# Mutating a minibinder against dTDP-4-dehydrorhamnose 3,5-epimerase

The target, a bacterial dTDP-4-dehydrorhamnose 3,5-epimerase: MSFNESAQKKYAVQDYKPKRAIEGLEIVQLKRFNDDGGSMTELLRLDDGMAQALKGFKALQINYSVMEPLAIKAFHLHQRQTDVWYVPPADKLLLVVADVRKGSPSEGLVQRIVLGDGNSRLVRIPPGVAHGARNLRPATPTAIIYFVDVQFSTDETCDEGRLPWDHFGAQVWEVERG

The starting design, a 68-residue minibinder: MLTLSEYANVYEEDGKFYVDIEDGTLTIVESKSGDYYFVAFTPKGEDEAYDAIVMSPADLEELLRAIR

Modelled complex:
């Protein structure tokens, strides 16, 4: 079928090829089981603490976090800790991740991932990948459930690093349309 | 448009607006579209802000109206 001339000048087939990804970042699609009264989603299945869907990840602490409307919480950075994040489908969060590992195949890469928004996914964030979040719900809090393989500590073993919210430019927080 | 208090120190650097207040410094960055602002606070004695909030021009106008 031929399009008119003005449409033909702007016509483009959507490119769905995967973009380059941060080394060690994993996204796991979760299965939702529905019935007349609601739904269930298994987040993480553990065998002696080892997550079956995430090779080599041992869940040692589980956190529930809430981001208020309008909030940007960024950036967290760990030398040893792996984070595994989940945002409920009823919520909506922009996750920004950046590879700051010296010598990594993906060093300097920044990714933006929308979590929740009708999807149930886990995101595995390896050590040395900076991560921050923006609540994309304008008037409603967004929940984050996250699993970690290093228990929180305030002593000399503390693994809680930070980078400024605009370290990778303020533009990483802009709303985009696909 | 923000109206400066006589005690505020406001300056612009690298496309960002800074407002010094008693307990620290606000950083204000207009979004590319101009539809909202990023607002961060650096507490006195610290070098950087790690978090921010998003504010619309309407949010800022409502705040100004409420405190006048």
């Amino acid at each position: 079928m031929s399009f008119n001339e003005s449409a033909q000048k702007k016509y483009a087939v959507q490119d769905y090829k995967p973009k380059r990804a941060i080394e060690g970042l994993e996204i796991v699609q979760l299965k939702r089981f529905n019935d007349d009264g609601g739904s269930m989603t298994e987040l993480l299945r553990l065998d002696d603490g080892m997550a079956q869907a995430l090779k080599g990840f041992k869940a040692l602490q589980i956190n529930y976090s809430v981001m208020e409307p309008l909030a940007i919480k960024a950036f967290h950075l760990h030398q040893r800790q792996t984070d595994v994040w989940y945002v409920p489908p009823a919520d909506k969060l922009l996750l920004v991740v950046a590879d700051v590992r010296k010598g990594s195949p993906s060093e300097g890469l920044v990714q933006r991932i929308v979590l929740g928004d009708g999807n149930s996914r886990l995101v595995r964030i390896p050590p040395g990948v900076a991560h921050g979040a923006r609540n994309l719900r304008p008037a409603t809090p967004t929940a984050i459930i996250y699993f970690v393989d290093v228990q929180f500590s305030t002593d000399e073993t503390c693994d809680e690093g930070r980078l400024p919210w605009d370290h990778f430019g303020a533009q990483v927080w802009e709303v985009e349309r696909g | 448009m923000l109206t400066l208090s006589e005690y505020a120190n406001v300056y612009e650097e690298d496309g960002k607006f800074y407002v010094d207040i008693e307990d620290g410094t606000l950083t204000i960055v207009e979004s590319k579209s101009g539809d909202y602002y990023f607002v961060a606070f650096t507490p006195k004695g610290e070098d950087e802000a790690y978090d921010a909030i998003v504010m619309s021009p309407a949010d800022l106008e409502e705040l100004l109206r409420a405190i006048r």

The site combined two stretches of the target, Leu70 to Ala74 and Arg162 to Val175, with Arg134 nearby. The binder's fifth strand and the loop before it formed backbone hydrogen bonds along the first stretch. Binder Phe38, on the fourth strand, lay against target Ile72, Trp165, Ala170, Trp173 and Glu174, while binder Val29, Ala40 and Ala52 also packed on Trp165.

All structures here were modeled, so every effect on binding is a prediction, not a measurement. Each trial mutated the incumbent, the best design up to that point, and was compared with it.

## Trial 1: p.Lys16Ala and p.Val29His

Binder Lys16, on the second strand, formed a salt bridge with target Asp166. Binder Val29, on the third, packed against target Trp165 and Ala170. Replacing them with alanine and histidine was predicted to impair binding, and the starting design stayed.

Ala16 had no lasting contact, whereas His29 kept valine's partners. Binder Ile53 now touched target Leu70, and binder Glu48 sat near the likewise negative Asp166. The lost salt bridge, the charge repulsion or a polar ring on a greasy surface could each have contributed.

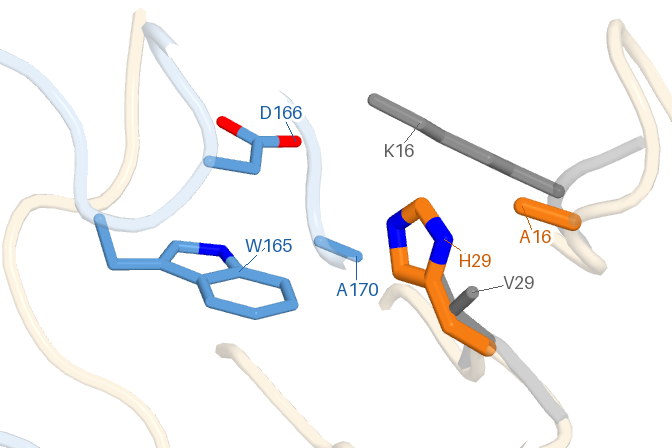
Binder p.Val29His and p.Lys16Ala beside target Trp165, Asp166 and Ala170, with old side chains gray, new ones orange and target residues blue. Throughout, dashed lines are the polar contacts of just the one model drawn; a bond that most other predictions lack is treated as absent in the text.

## Trial 2: p.Ala49Leu and p.Tyr50Phe

Both positions lay in the loop before the fifth strand. Binder Ala49 made a backbone hydrogen bond with target Trp165. Binder Tyr50 made one with target Ala74 and packed on Arg162, Leu163 and Pro164. The result was a large predicted loss, and the pair was discarded.

The variant could not be placed reliably on the target, so there were no new contacts to read. Leucine may have crowded the loop, or the tyrosine hydroxyl may have mattered.

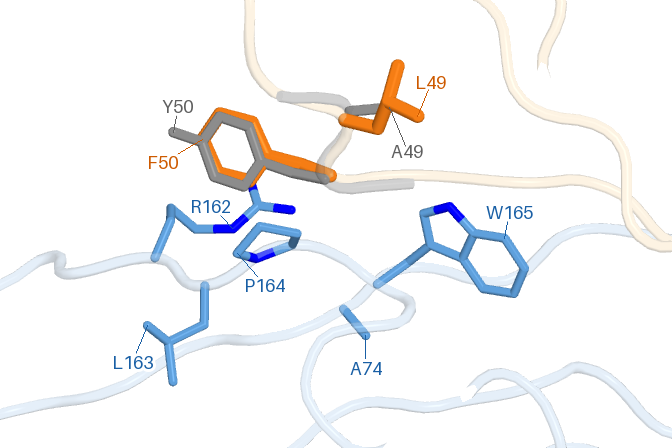
Binder p.Tyr50Phe and p.Ala49Leu with target Ala74 and Arg162 to Trp165.

## Trial 3: p.Tyr50Met and p.Val54Phe

Binder Tyr50 covered target Arg162 to Pro164. Binder Val54, on the fifth strand, bonded backbone to backbone with target Leu70 and rested on Ile72 and Arg134. These mutations were predicted to be harmful and were not kept.

Met50 retained the packing, but its backbone bonded to target Trp165 instead of Ala74. Phe54 kept valine's contacts and added packing on Leu70, as did binder Ile53. Binder Tyr36 traded its hydrogen bond to target Glu174 for one to Arg134. The altered side chains may have shifted the strand pairing, offsetting the added packing.

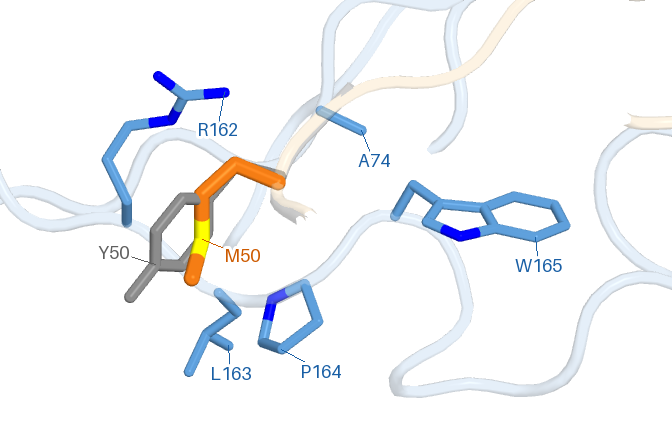
Binder p.Tyr50Met with target Ala74 and Arg162 to Trp165.

## Trial 4: p.Phe38Glu and p.Ala52Tyr

Binder Phe38 occupied the largely nonpolar patch around target Trp165 and Trp173. Binder Ala52 paired its backbone with target Ile72 and packed on Ile72 and Trp165. Predicted binding was greatly impaired, leaving the incumbent in place.

No trustworthy bound arrangement emerged. Burying a carboxylate among nonpolar groups is costly, and tyrosine needs far more room than alanine, so either mutation could have disrupted the interface.

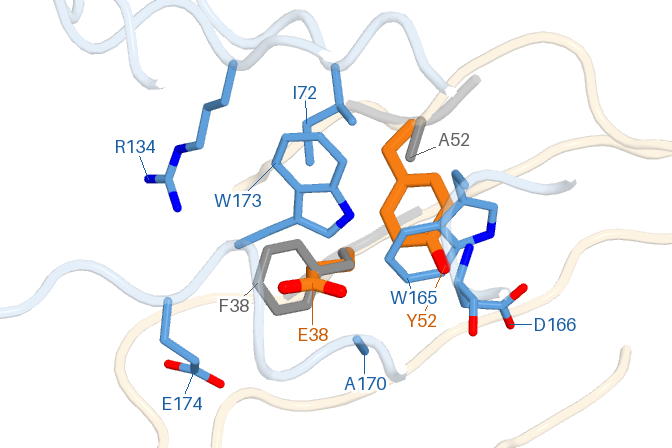
Binder p.Phe38Glu and p.Ala52Tyr, laid onto the earlier design's pose, with target Ile72, Arg134, Trp165, Asp166, Ala170, Trp173 and Glu174.

## Trial 5: p.Ser5Leu

Binder Ser5 sat in a loop near the amino terminus, without a persistent target contact. Leucine there was predicted to improve binding, and the variant became the incumbent.

Leu5 made no persistent contact either, so the interface did not explain the gain. An effect on the binder's own fold was possible.

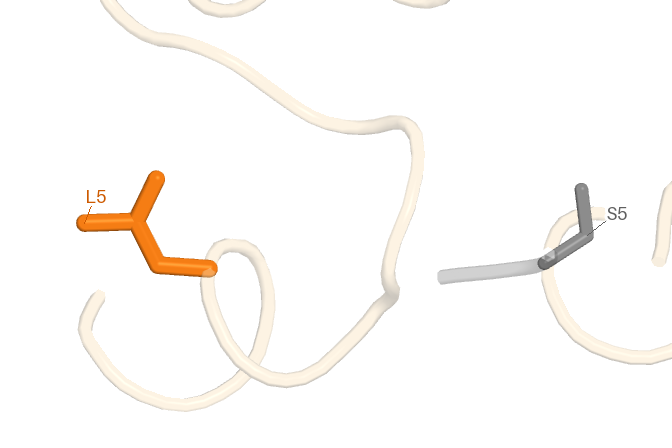
Binder p.Ser5Leu, with the earlier binder laid onto the variant's pose and no target residue near enough to draw.

## Trial 6: p.Thr27Glu

Binder Thr27, on the third strand, had no regular partner on the target. Glutamate brought a predicted loss and was dropped.

Glu27 placed its negative charge close to target Asp166, while binder Lys32 gained packing on target Glu174. Repulsion from Asp166, with no new bond from the glutamate to offset it, was the likely cost.

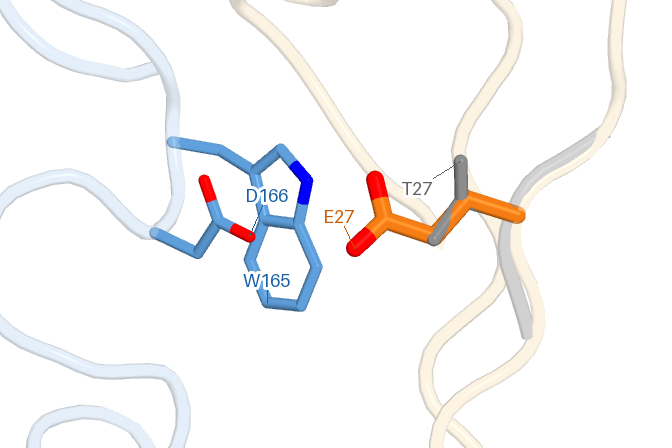
Binder p.Thr27Glu with target Trp165 and Asp166.

## Trial 7: p.Lys16Tyr, p.Ser31Ala, p.Lys32Ser and p.Glu48Tyr

Binder Lys16 held the salt bridge to target Asp166, and the other three positions lay in loops. Binder Ser31 grazed target Glu174, binder Lys32 made a backbone hydrogen bond to it, and binder Glu48 rested on target Pro164. Together the mutations were predicted to be helpful, and all four were carried forward.

Tyr16 hydrogen-bonded to Asp166. Ala31 still only brushed Glu174, but Ser32 kept the backbone bond and added a further hydrogen bond to that residue. Tyr48 packed on Pro164, while binder Tyr36 lost its bonds to target Glu174 and Val175. Aromatic rings pack well against proline, and removing Glu48 took an acid from the vicinity of Asp166. Either might have helped, as might the serine, but no mutation was isolated.

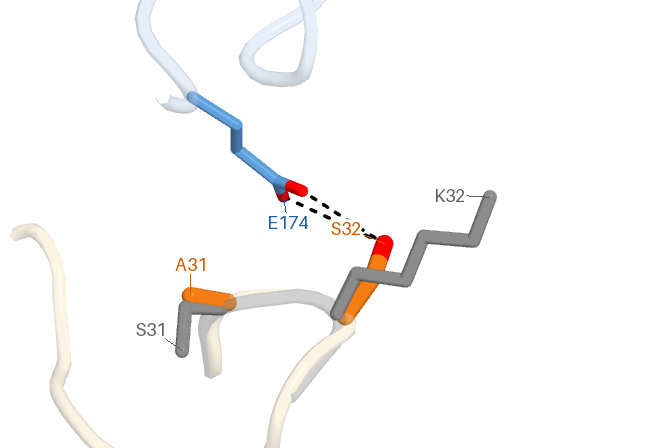
Binder p.Lys32Ser and p.Ser31Ala with target Glu174.

## Trial 8: p.Ala8Asp and p.Asp51Glu

Binder Ala8 lay in a loop with no sustained target contact. Binder Asp51, on the fifth strand, packed on target Lys73, hydrogen-bonded to the Ala74 backbone and formed a salt bridge with Arg162. The pair yielded a predicted gain and joined the incumbent.

Asp8 stayed clear of the target. Glu51 kept only the packing on Lys73, and binder Tyr36 regained its bond to the backbone of target Val175. With polar contacts lost at position 51, the interface offered no clear explanation, and neither mutation could be credited alone.

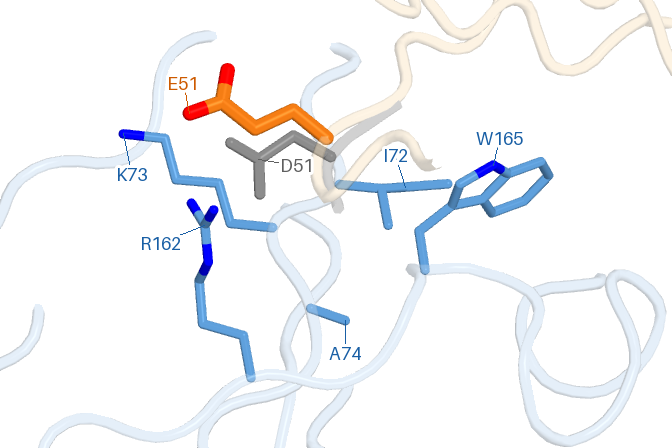
Binder p.Asp51Glu with target Ile72, Lys73, Ala74, Arg162 and Trp165.

## Trial 9: p.Val29Ile, p.Ser32Lys, p.Glu51Trp and p.Val54Gln

In the incumbent, binder Val29 packed on target Trp165, Ser32 hydrogen-bonded to target Glu174, and Glu51 leaned on target Lys73. Binder Val54 paired with target Leu70 and packed on it and Arg134. This combination was predicted to be very harmful and was rejected.

Ile29 and Trp51 kept their predecessors' packing, but Lys32 retained only the backbone bond. Gln54 stayed on Leu70 and hydrogen-bonded to Arg134 in place of packing, and binder Tyr36 lost its bond to target Val175. Lost hydrogen bonds, removal of an acid beside Lys73 and a polar side chain at position 54 were all plausible costs.

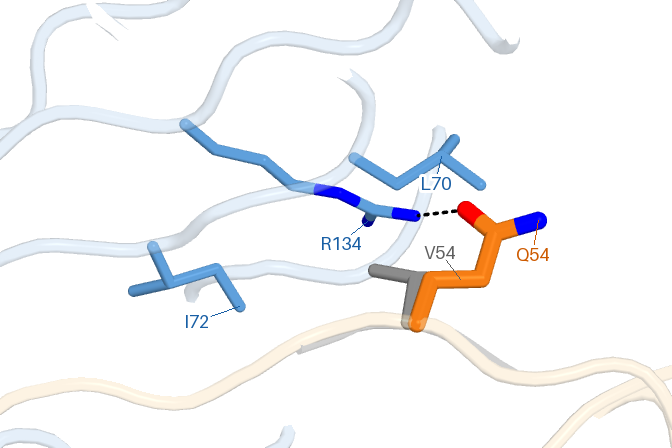
Binder p.Val54Gln with target Leu70, Ile72 and Arg134.

## Trial 10: p.Thr3Glu

Binder Thr3, in the amino-terminal loop, did not engage the target. The mutation was predicted to be harmless but offered no advantage, so it was left out. Glu3 also made no steady contact, probably leaving its charge too distant to matter.

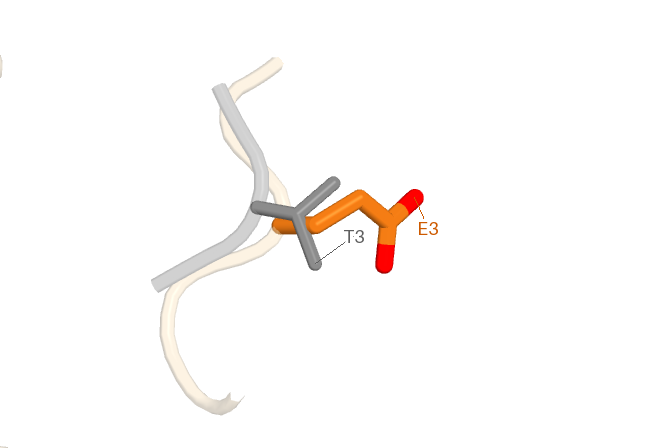
Binder p.Thr3Glu, with no target residue near enough to draw.

## Trial 11: p.Val29Thr, p.Tyr48Phe, p.Ala49Gln and p.Tyr50Phe

Binder Val29 and Ala49 met target Trp165, through packing and a backbone bond respectively. Binder Tyr48 lay on target Pro164, and binder Tyr50 bonded to target Ala74 and covered Arg162 to Pro164. A large predicted loss followed, and the incumbent stood.

Thr29 only skimmed target Trp165 and Ala170. The three loop residues kept their contacts, and Phe50 added a backbone hydrogen bond to Arg162. Weaker packing by the polar threonine may have contributed, but the contacts hardly accounted for so large a change. Trial 2 had also altered Ala49 and introduced Phe50, which cast suspicion on that pair.

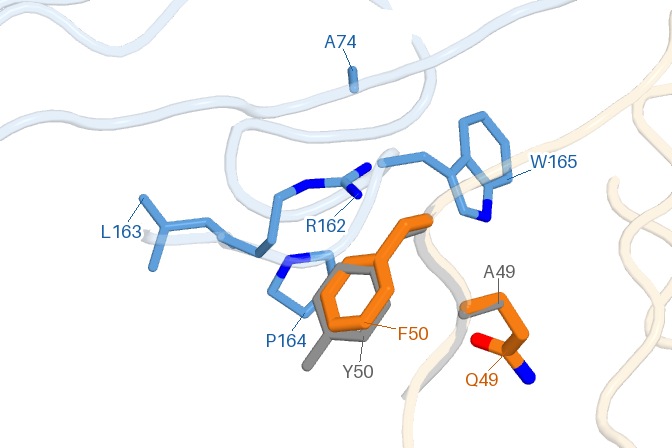
Binder p.Tyr50Phe and p.Ala49Gln with target Ala74 and Arg162 to Trp165.

## Trial 12: p.Phe17Tyr

Binder Phe17, on the second strand, had no stable target contact. Predicted binding was essentially unchanged, and phenylalanine was retained. Tyr17 found no partner either. Neighboring side chains on a strand point opposite ways, so it probably faced away from the surface that binder Tyr16 met.

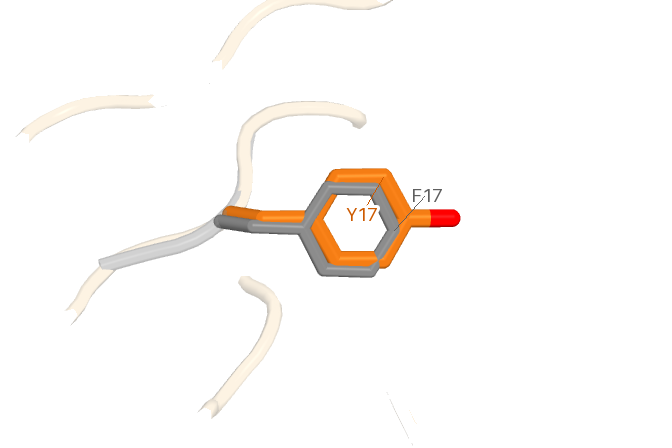
Binder p.Phe17Tyr, with no target residue near enough to draw.

## Trial 13: p.Tyr36Met and p.Arg68Gln

Binder Tyr36, in a loop, hydrogen-bonded to the backbone of target Val175, while the terminal binder Arg68 had no consistent contact. The pair was predicted to be neutral and was not adopted.

Met36 lost the bond and only brushed target Arg134 and Val175. Gln68 stayed uninvolved, and binder Val54 picked up packing on target Ile72. The Tyr36 bond therefore seemed dispensable, although the new packing might have compensated.

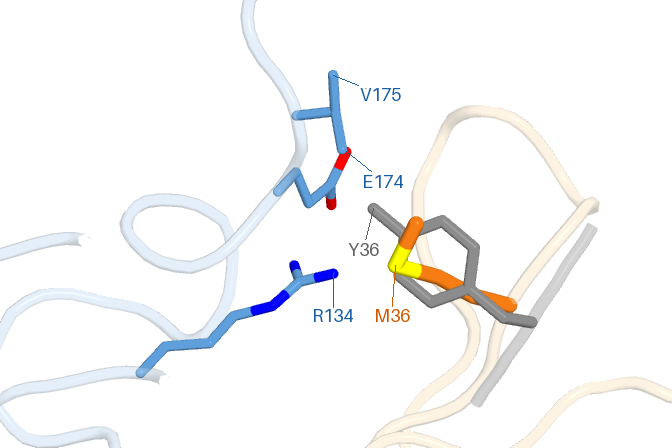
Binder p.Tyr36Met with target Arg134, Glu174 and Val175.

## Trial 14: p.Ile21Val and p.Thr27Glu

Neither binder Ile21, on the second strand, nor binder Thr27, on the third, touched the target steadily. There was no appreciable predicted change, and the incumbent remained.

Val21 made no lasting contact. Glu27 again approached target Asp166, but this time it also hydrogen-bonded to target Trp165, and binder Tyr16 gained packing on Asp166. These additions may have balanced the repulsion suspected in trial 6, though Val21 and the intervening mutations clouded the comparison.

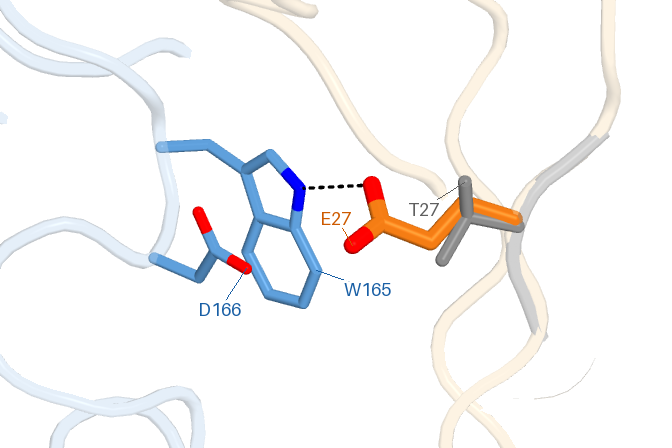
Binder p.Thr27Glu with target Trp165 and Asp166.

## Trial 15: p.Glu62Ala

Binder Glu62 lay in the helix, with no enduring target contact. Alanine was predicted to be harmless, without a gain, and was not kept. Ala62 also stayed off the interface, and alanine generally suits helices, which probably explained the tolerance.

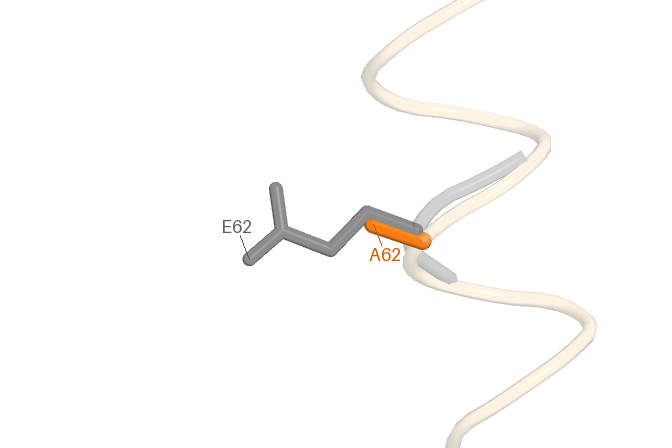
Binder p.Glu62Ala, with no target residue near enough to draw.

## The final design

The best design was the one from trial 8: MLTLLEYDNVYEEDGYFYVDIEDGTLTIVEASSGDYYFVAFTPKGEDYAYEAIVMSPADLEELLRAIR

It carried p.Ser5Leu, p.Ala8Asp, p.Lys16Tyr, p.Ser31Ala, p.Lys32Ser, p.Glu48Tyr and p.Asp51Glu. Its predicted gain over the start was large, and its interface was modeled with confidence.

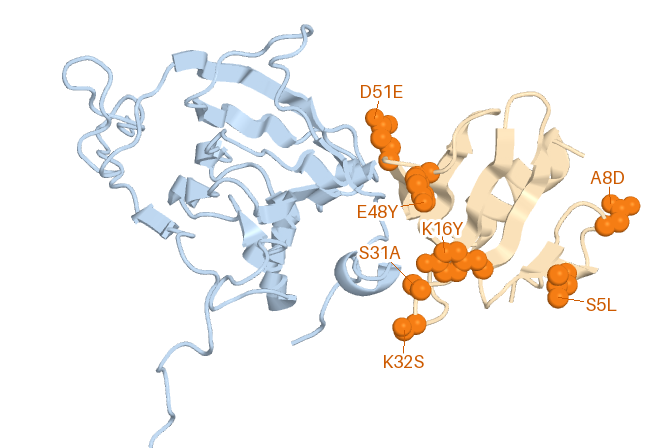
The final complex, with the target pale blue, the binder pale orange and side chains that differ from the start as orange spheres.

## What this target wants from a binder

The predictions favored a backbone paired with the target: binder Ala49 with Trp165, Tyr50 with Ala74, Ala52 with Ile72 and Val54 with Leu70. They also favored nonpolar cover for target Trp165 and its surroundings, supplied by aromatic Phe38 and the compact Val29, Ala40 and Ala52. Every variant altering binder position 29, 38, 49, 50, 52 or 54 gave a predicted loss, though always alongside other mutations.

At the edges, the favored binder offered hydrogen-bond donors to the target's acids, Tyr16 to Asp166 and Ser32 to Glu174. It set Tyr48 on target Pro164 and Glu51 against target Lys73. These residues arrived in groups, so their individual worth remained uncertain. Binder position 36 appeared more forgiving, and the predicted benefit of Leu5 lacked an interface explanation.

The predictions argued against uncompensated negative charge near target Asp166. More tentatively, they disfavored polar or charged side chains at binder positions 29 and 38, added bulk at 49, 52 and 54, and replacement of Tyr50.